# Side-chain swaps in a nanobody directed at a Bacteroidota DUF3945 protein

The starting design was a 124-residue nanobody (VHH) modelled against a DUF3945 domain-containing protein from Bacteroidota, possibly one domain of that protein.

Target sequence: MDENKKVVVNLPEGTTQAEIIVREGEAPAVLAPKPPVKIDLSGVIGAPVEFLELRRYDSEQINPLRCHVLVDREQVSITLITNEDDEYRRGRIVGKLTTHPKFSEFGINAGKGWEPNELGQFFKMNRAFFPDKTANMKLVTELKNFEATVNSKVEKQKSEKGDFKDNYSGVVMSNLPEAFTLQIPIFKGMPAETIEVEFYASVNGRDVTLQLVSPGACQLLEDLRDRIIDVQVARIRELSPEIAIIEQ

Starting nanobody: DVQLVESGGGLVQPGGSLRLSCAYSGSGFDDYFMDWYRQAPGKERELVAGISPKSGFFADSTNYADSVKGRFTISRDSAKNTVYLQMNSLKPEDTAVYYCNARDLLYDDVSEYWGQGTQVTVSS

All structures and effects of sequence changes were computed, not measured. Numbering is sequential along each chain, not by an antibody scheme.

The binder's CDR1 and CDR2 lay against the target helix carrying E50, E53 and L54, with CDR2 also reaching the strand at L41. Its framework met target R56 through E60, and CDR3 extended toward target M190, I228 and R235.

## Step 1: F57N+Y107V+V110M

Binder F57 lay on target L41, S42, G43 and A47, Y107 on target M190 and I228, and V110 on target R235. Per the model, these swaps probably left recognition intact, and the start remained the running best. N57 hydrogen-bonded to target V44 and E50, V107 made only glancing contact, and M110 met target V231 and A234. New polar contacts may have offset lost aromatic packing.

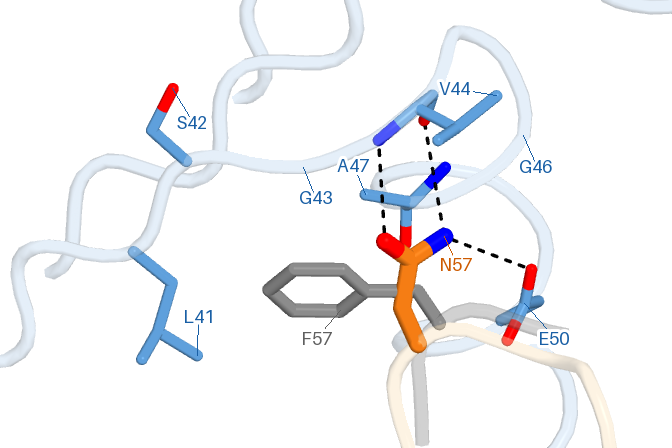
F57N near target L41, A47 and E50, with the old side chain gray, the new one orange and target residues blue. Here and below, any dashes link polar atoms that lie close in one sampled model; only those that persist from model to model count as bonds in the text.

## Step 2: F33R+D104Y+D108Q

Binder F33 rested on target E53 and L54, while D104 grazed target R235 and D108 grazed target R227 and V231. The trio appeared beneficial to predicted binding and became the running best. R33 formed a salt bridge with target E53, Q108 hydrogen-bonded to target R227 and packed on M190 and I228, and Y104 found no stable partner. A cation plausibly suited the acidic helix, though no swap was isolated.

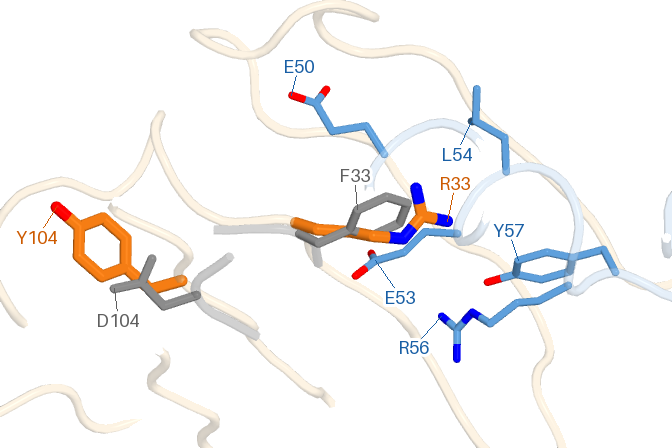
F33R and D104Y, drawn with target E50, E53, L54 and R56.

## Step 3: R33H+S52L+R103Q

Binder R33 paired with target E53, S52 brushed target L54, and R103 lay on target R235 while pairing with E238. In our computational screen, the set was predicted to weaken binding and was discarded. H33 still touched target E53, L52 packed against the same helix, and Q103 hydrogen-bonded to target R235. Losing the arginines' salt bridges may have outweighed the added packing.

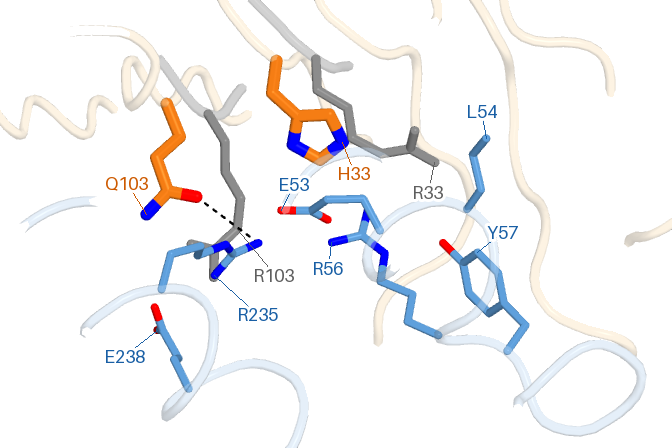
R33H and R103Q, drawn with target E53, R235 and E238.

## Step 4: F57E+F58L+Y107R

Binder F57 covered target L41 through G43 and A47, F58 sat among target L41, E50, F51 and L54, and Y107 spanned target V44 through G46, M190 and I228. The combination amounted to a large downgrade in predicted binding and was dropped. No reliable pose emerged. Removing these rings and placing charges on largely nonpolar surfaces was a plausible cause.

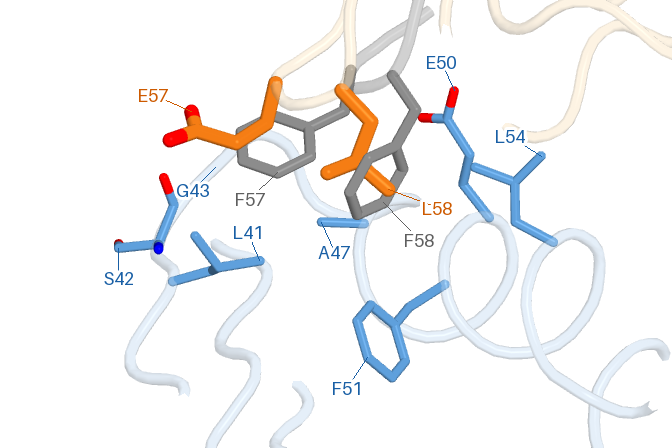
F57E and F58L near target L41, E50, F51 and L54.

## Step 5: D35Q+F57V+Q108G

Binder D35 bonded to target R56 and Y57 but sat near the like-charged E53. F57 covered the target strand at L41, and Q108 contacted target M190, R227 and I228. Once these swaps were made, the modelled interaction was strengthened, giving a new running best. All three new residues touched the target only lightly, but binder R33 gained a salt bridge to target E50, and S52 a hydrogen bond to it. Less bulk and less negative charge may have let the binder settle against the acidic helix.

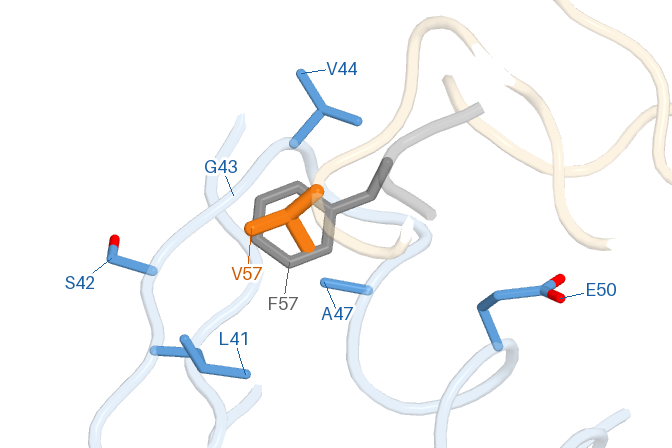
F57V near target S42, G43, A47 and E50.

## Step 6: R33Y+Y107R+D109E

Binder R33 bridged target E50 and E53, Y107 lay on target V44 and G189, and D109 on target M190. Per the model, the swaps probably impaired recognition severely, and they were rejected. The binder could not be placed with confidence. Tyrosine could not supply the salt bridges, and arginine at 107 may again have suited its nonpolar surroundings poorly.

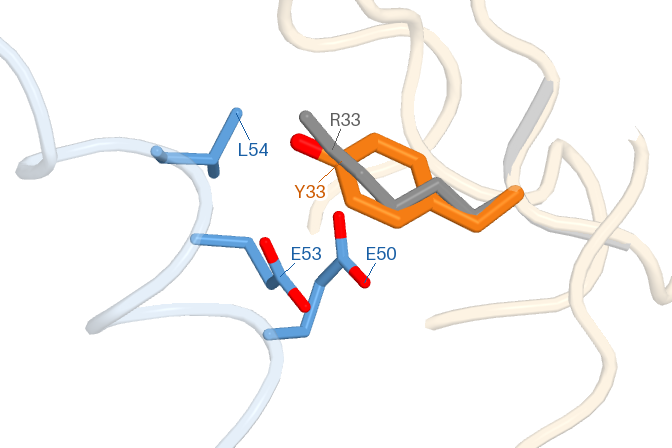
R33Y, overlaid on the earlier pose, with target E50, E53 and L54.

## Step 7: S52R+Y104F+L106I

Binder S52 hydrogen-bonded to target E50, Y104 skimmed target G189, and L106 packed on target V44 with a backbone hydrogen bond to G46. This set appeared highly detrimental to predicted binding and was not kept. No dependable pose remained. Despite its complementary charge, arginine may have been too large for position 52.

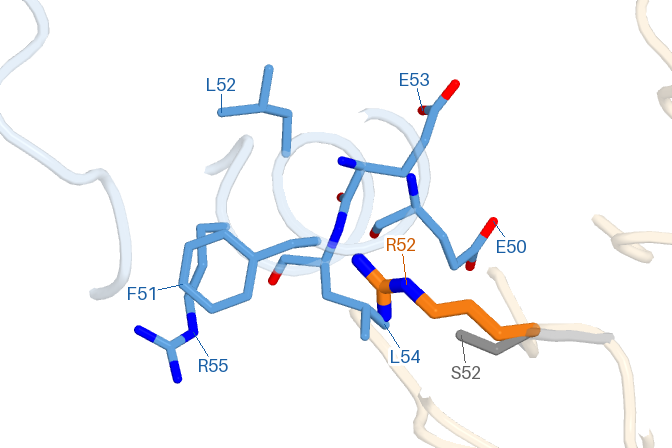
S52R, overlaid on the earlier pose, with target E50 through R55.

## Step 8: L105T+L106N+G108W

Binder L105 nestled among target V49, Q232 and R235, L106 met target V44 and G46, and G108 lay lightly near target I228. Our screen predicted weaker binding, so the running best stood. T105 retained only the backbone hydrogen bond to target Q232, N106 made faint contacts, and W108 reached target L224 and R227. The tryptophan apparently did not compensate for the lost leucine packing.

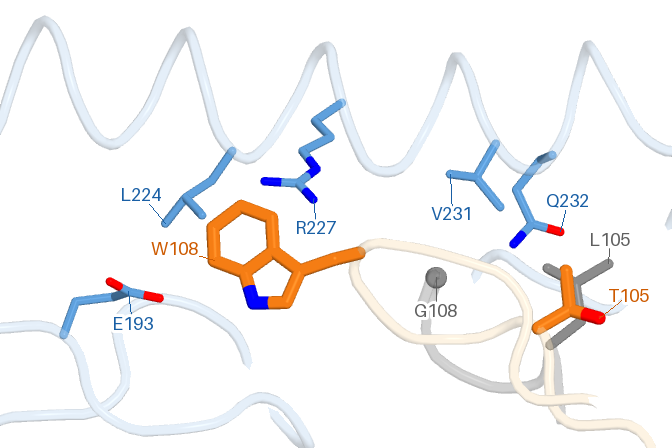
G108W and L105T with target L224, R227 and Q232, the old binder overlaid on the new pose.

## Step 9: V57I+F58D+Y107L

Binder V57 grazed target S42, G43 and A47, F58 covered target L41, A47, E50, F51 and L54, and Y107 touched target V44 and G189. The swaps were a steep downgrade in predicted binding and were discarded. The model found no convincing pose. Aspartate at 58 was the likeliest culprit, placing a negative charge on a hydrophobic patch beside target E50.

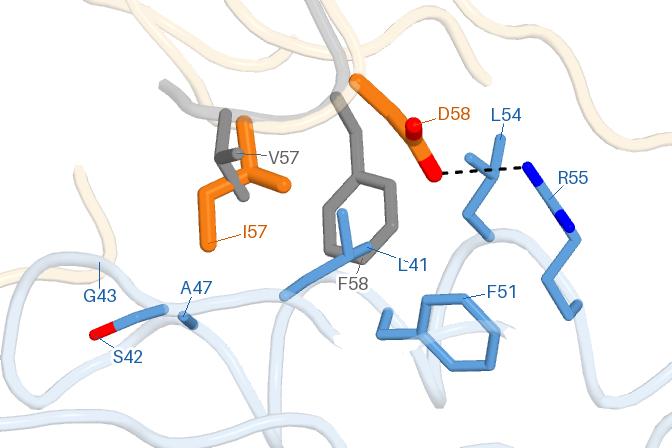
F58D and V57I near target L41, A47, F51 and L54.

## Step 10: R103N+L106V+D109Y

Binder R103 lay against target R235 despite their like charges, L106 met target V44 and G46, and D109 touched target M190. With these swaps in place, the modelled interaction was undermined, and the running best stayed. N103 had no lasting contact, V106 only brushed target M190, and Y109 only target V231. Binder Y107 also left target V44, suggesting a shifted CDR3.

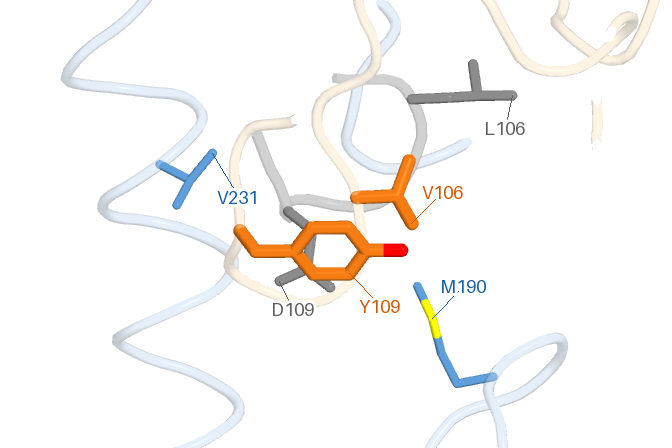
L106V and D109Y with target M190 and V231, the old binder overlaid on the new pose.

## Step 11: R33Q+Y104N+L105I

Binder R33 paired with target E50 and E53, Y104 skimmed target G189, and L105 packed on target V49, Q232 and R235. Per the model, the swaps probably preserved recognition, and they were not carried forward. Q33 hydrogen-bonded to target E53, I105 kept its contacts with target V49 and the Q232 hydrogen bond, and N104 had no stable partner. A long polar side chain could apparently stand in for arginine here.

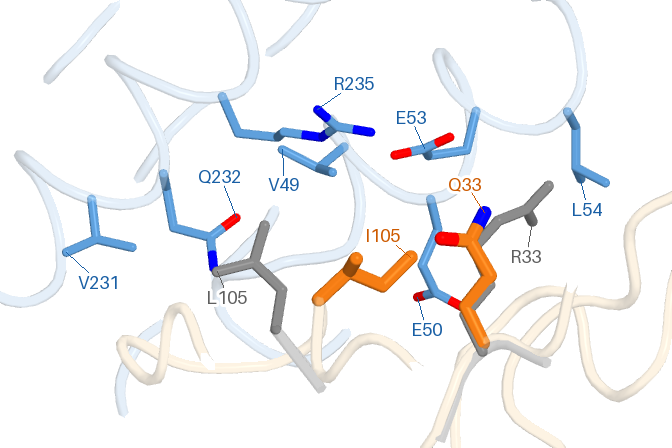
L105I and R33Q near target V49, E50, E53 and Q232.

## Step 12: Y104A+L106V+G108T

Binder Y104 and G108 touched the target only lightly, near G189 and I228 respectively, while L106 held target V44 and G46. The set appeared inconsequential for predicted binding, leaving the running best in place. A104 and V106 lacked steady contacts, but T108 packed on target R227 and I228, and binder Y107 moved onto target M190, P191 and I228. This alternative packing may have covered the loss at 106.

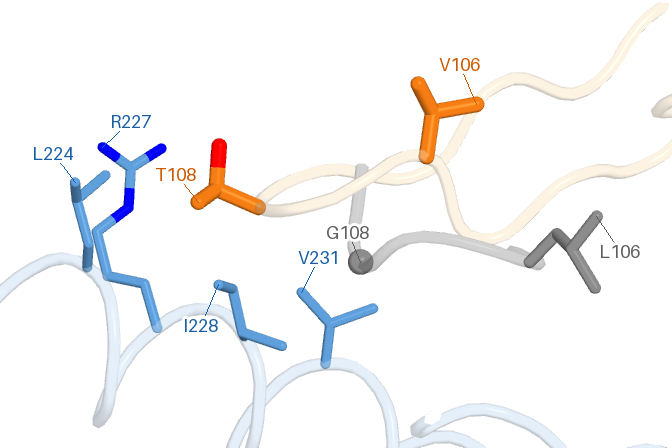
G108T and L106V with target R227, I228 and V231, the old binder overlaid on the new pose.

## Step 13: F58W+R103Y+L105E

Binder F58 occupied the patch around target F51, R103 lay on target R235, and L105 sat between target V49 and Q232. In our screen, these swaps were predicted to weaken binding greatly and were dropped. No trustworthy pose resulted. Tryptophan may have fitted the phenylalanine site poorly, or glutamate may have been unwelcome against target V49.

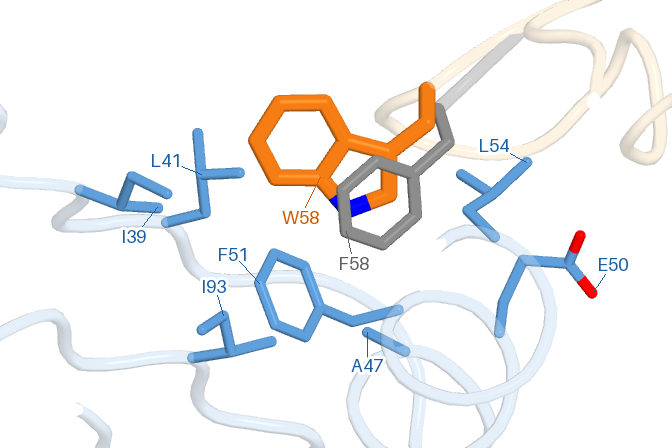
F58W, overlaid on the earlier pose, with target L41, F51, L54 and I93.

## Step 14: S52Q+L105Q+L106M

Binder S52 bonded to target E50, while L105 and L106 packed on target V49 and V44, respectively. The combination counted as a major downgrade in predicted binding and was rejected. The placement became uncertain. Added bulk at 52 and added polarity at 105 were both plausible causes.

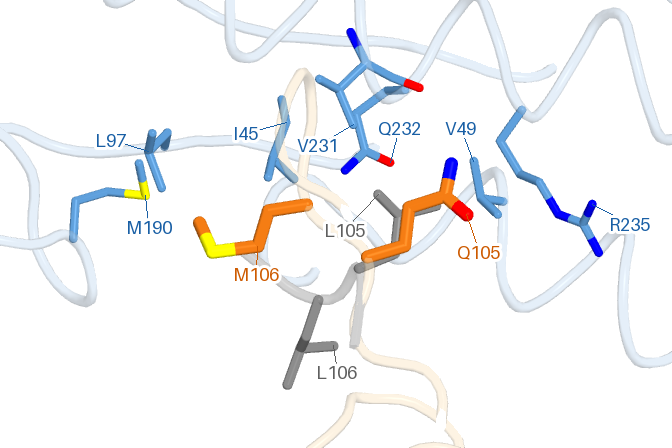
L105Q and L106M, overlaid on the earlier pose, with target V49, M190 and Q232.

## Step 15: P53S+Y104S+L106I

Binder P53 packed on target E50, Y104 skimmed target G189, and L106 engaged target V44 and G46. Once the swaps were made, the modelled interaction was weakened, and they were not adopted. S53 and I106 made only light contacts, and S104 no steady ones. Binder R33 lost its salt bridge to target E53 and L105 left target V49, suggesting a looser fit along the helix.

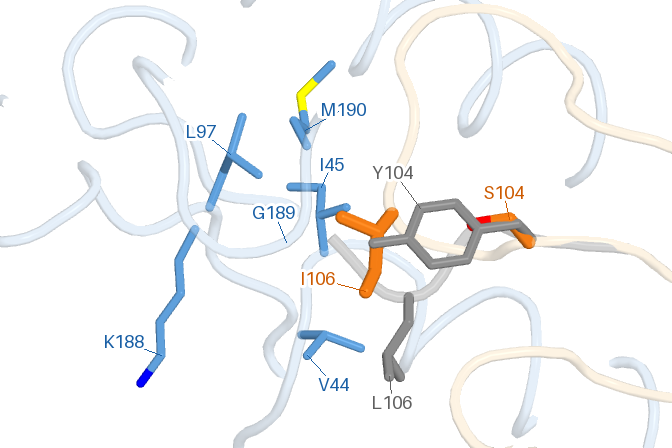
L106I and Y104S with target V44, G189 and M190, the old binder overlaid on the new pose.

## The resulting design

The overall best came from step 5 and carried F33R+D35Q+F57V+D104Y+D108G. Its predicted binding was far better than the start's, with a moderately confident interface.

Final nanobody: DVQLVESGGGLVQPGGSLRLSCAYSGSGFDDYRMQWYRQAPGKERELVAGISPKSGVFADSTNYADSVKGRFTISRDSAKNTVYLQMNSLKPEDTAVYYCNARYLLYGDVSEYWGQGTQVTVSS

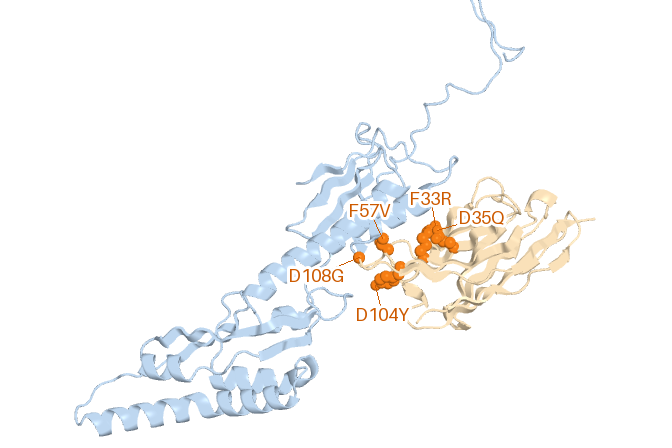
The final complex, with the target pale blue, the binder pale orange and side chains that differ from the start as orange spheres.

## What the predictions favored

Because swaps always came in groups, these preferences are inferences. At the target's acidic E50 and E53, the predictions favored arginine at binder position 33, with glutamine tolerated, and the small S52 beside P53. The hydrophobic patch of target L41, F51 and L54 favored binder F58, as every variant replacing it lost a reliable pose. In CDR3, they favored leucine or isoleucine at 105 against target V49, and leucine at 106 near target V44 and G46, although valine was tolerated once. Every variant replacing binder R103 fared worse, which its final contacts did not readily explain. Binder positions 57, 104 and 108 accepted several side chains.

The predictions argued against bulk at binder position 52, rings at 33, polar or charged side chains at 105, acids at 57 and 58, and arginine at 107.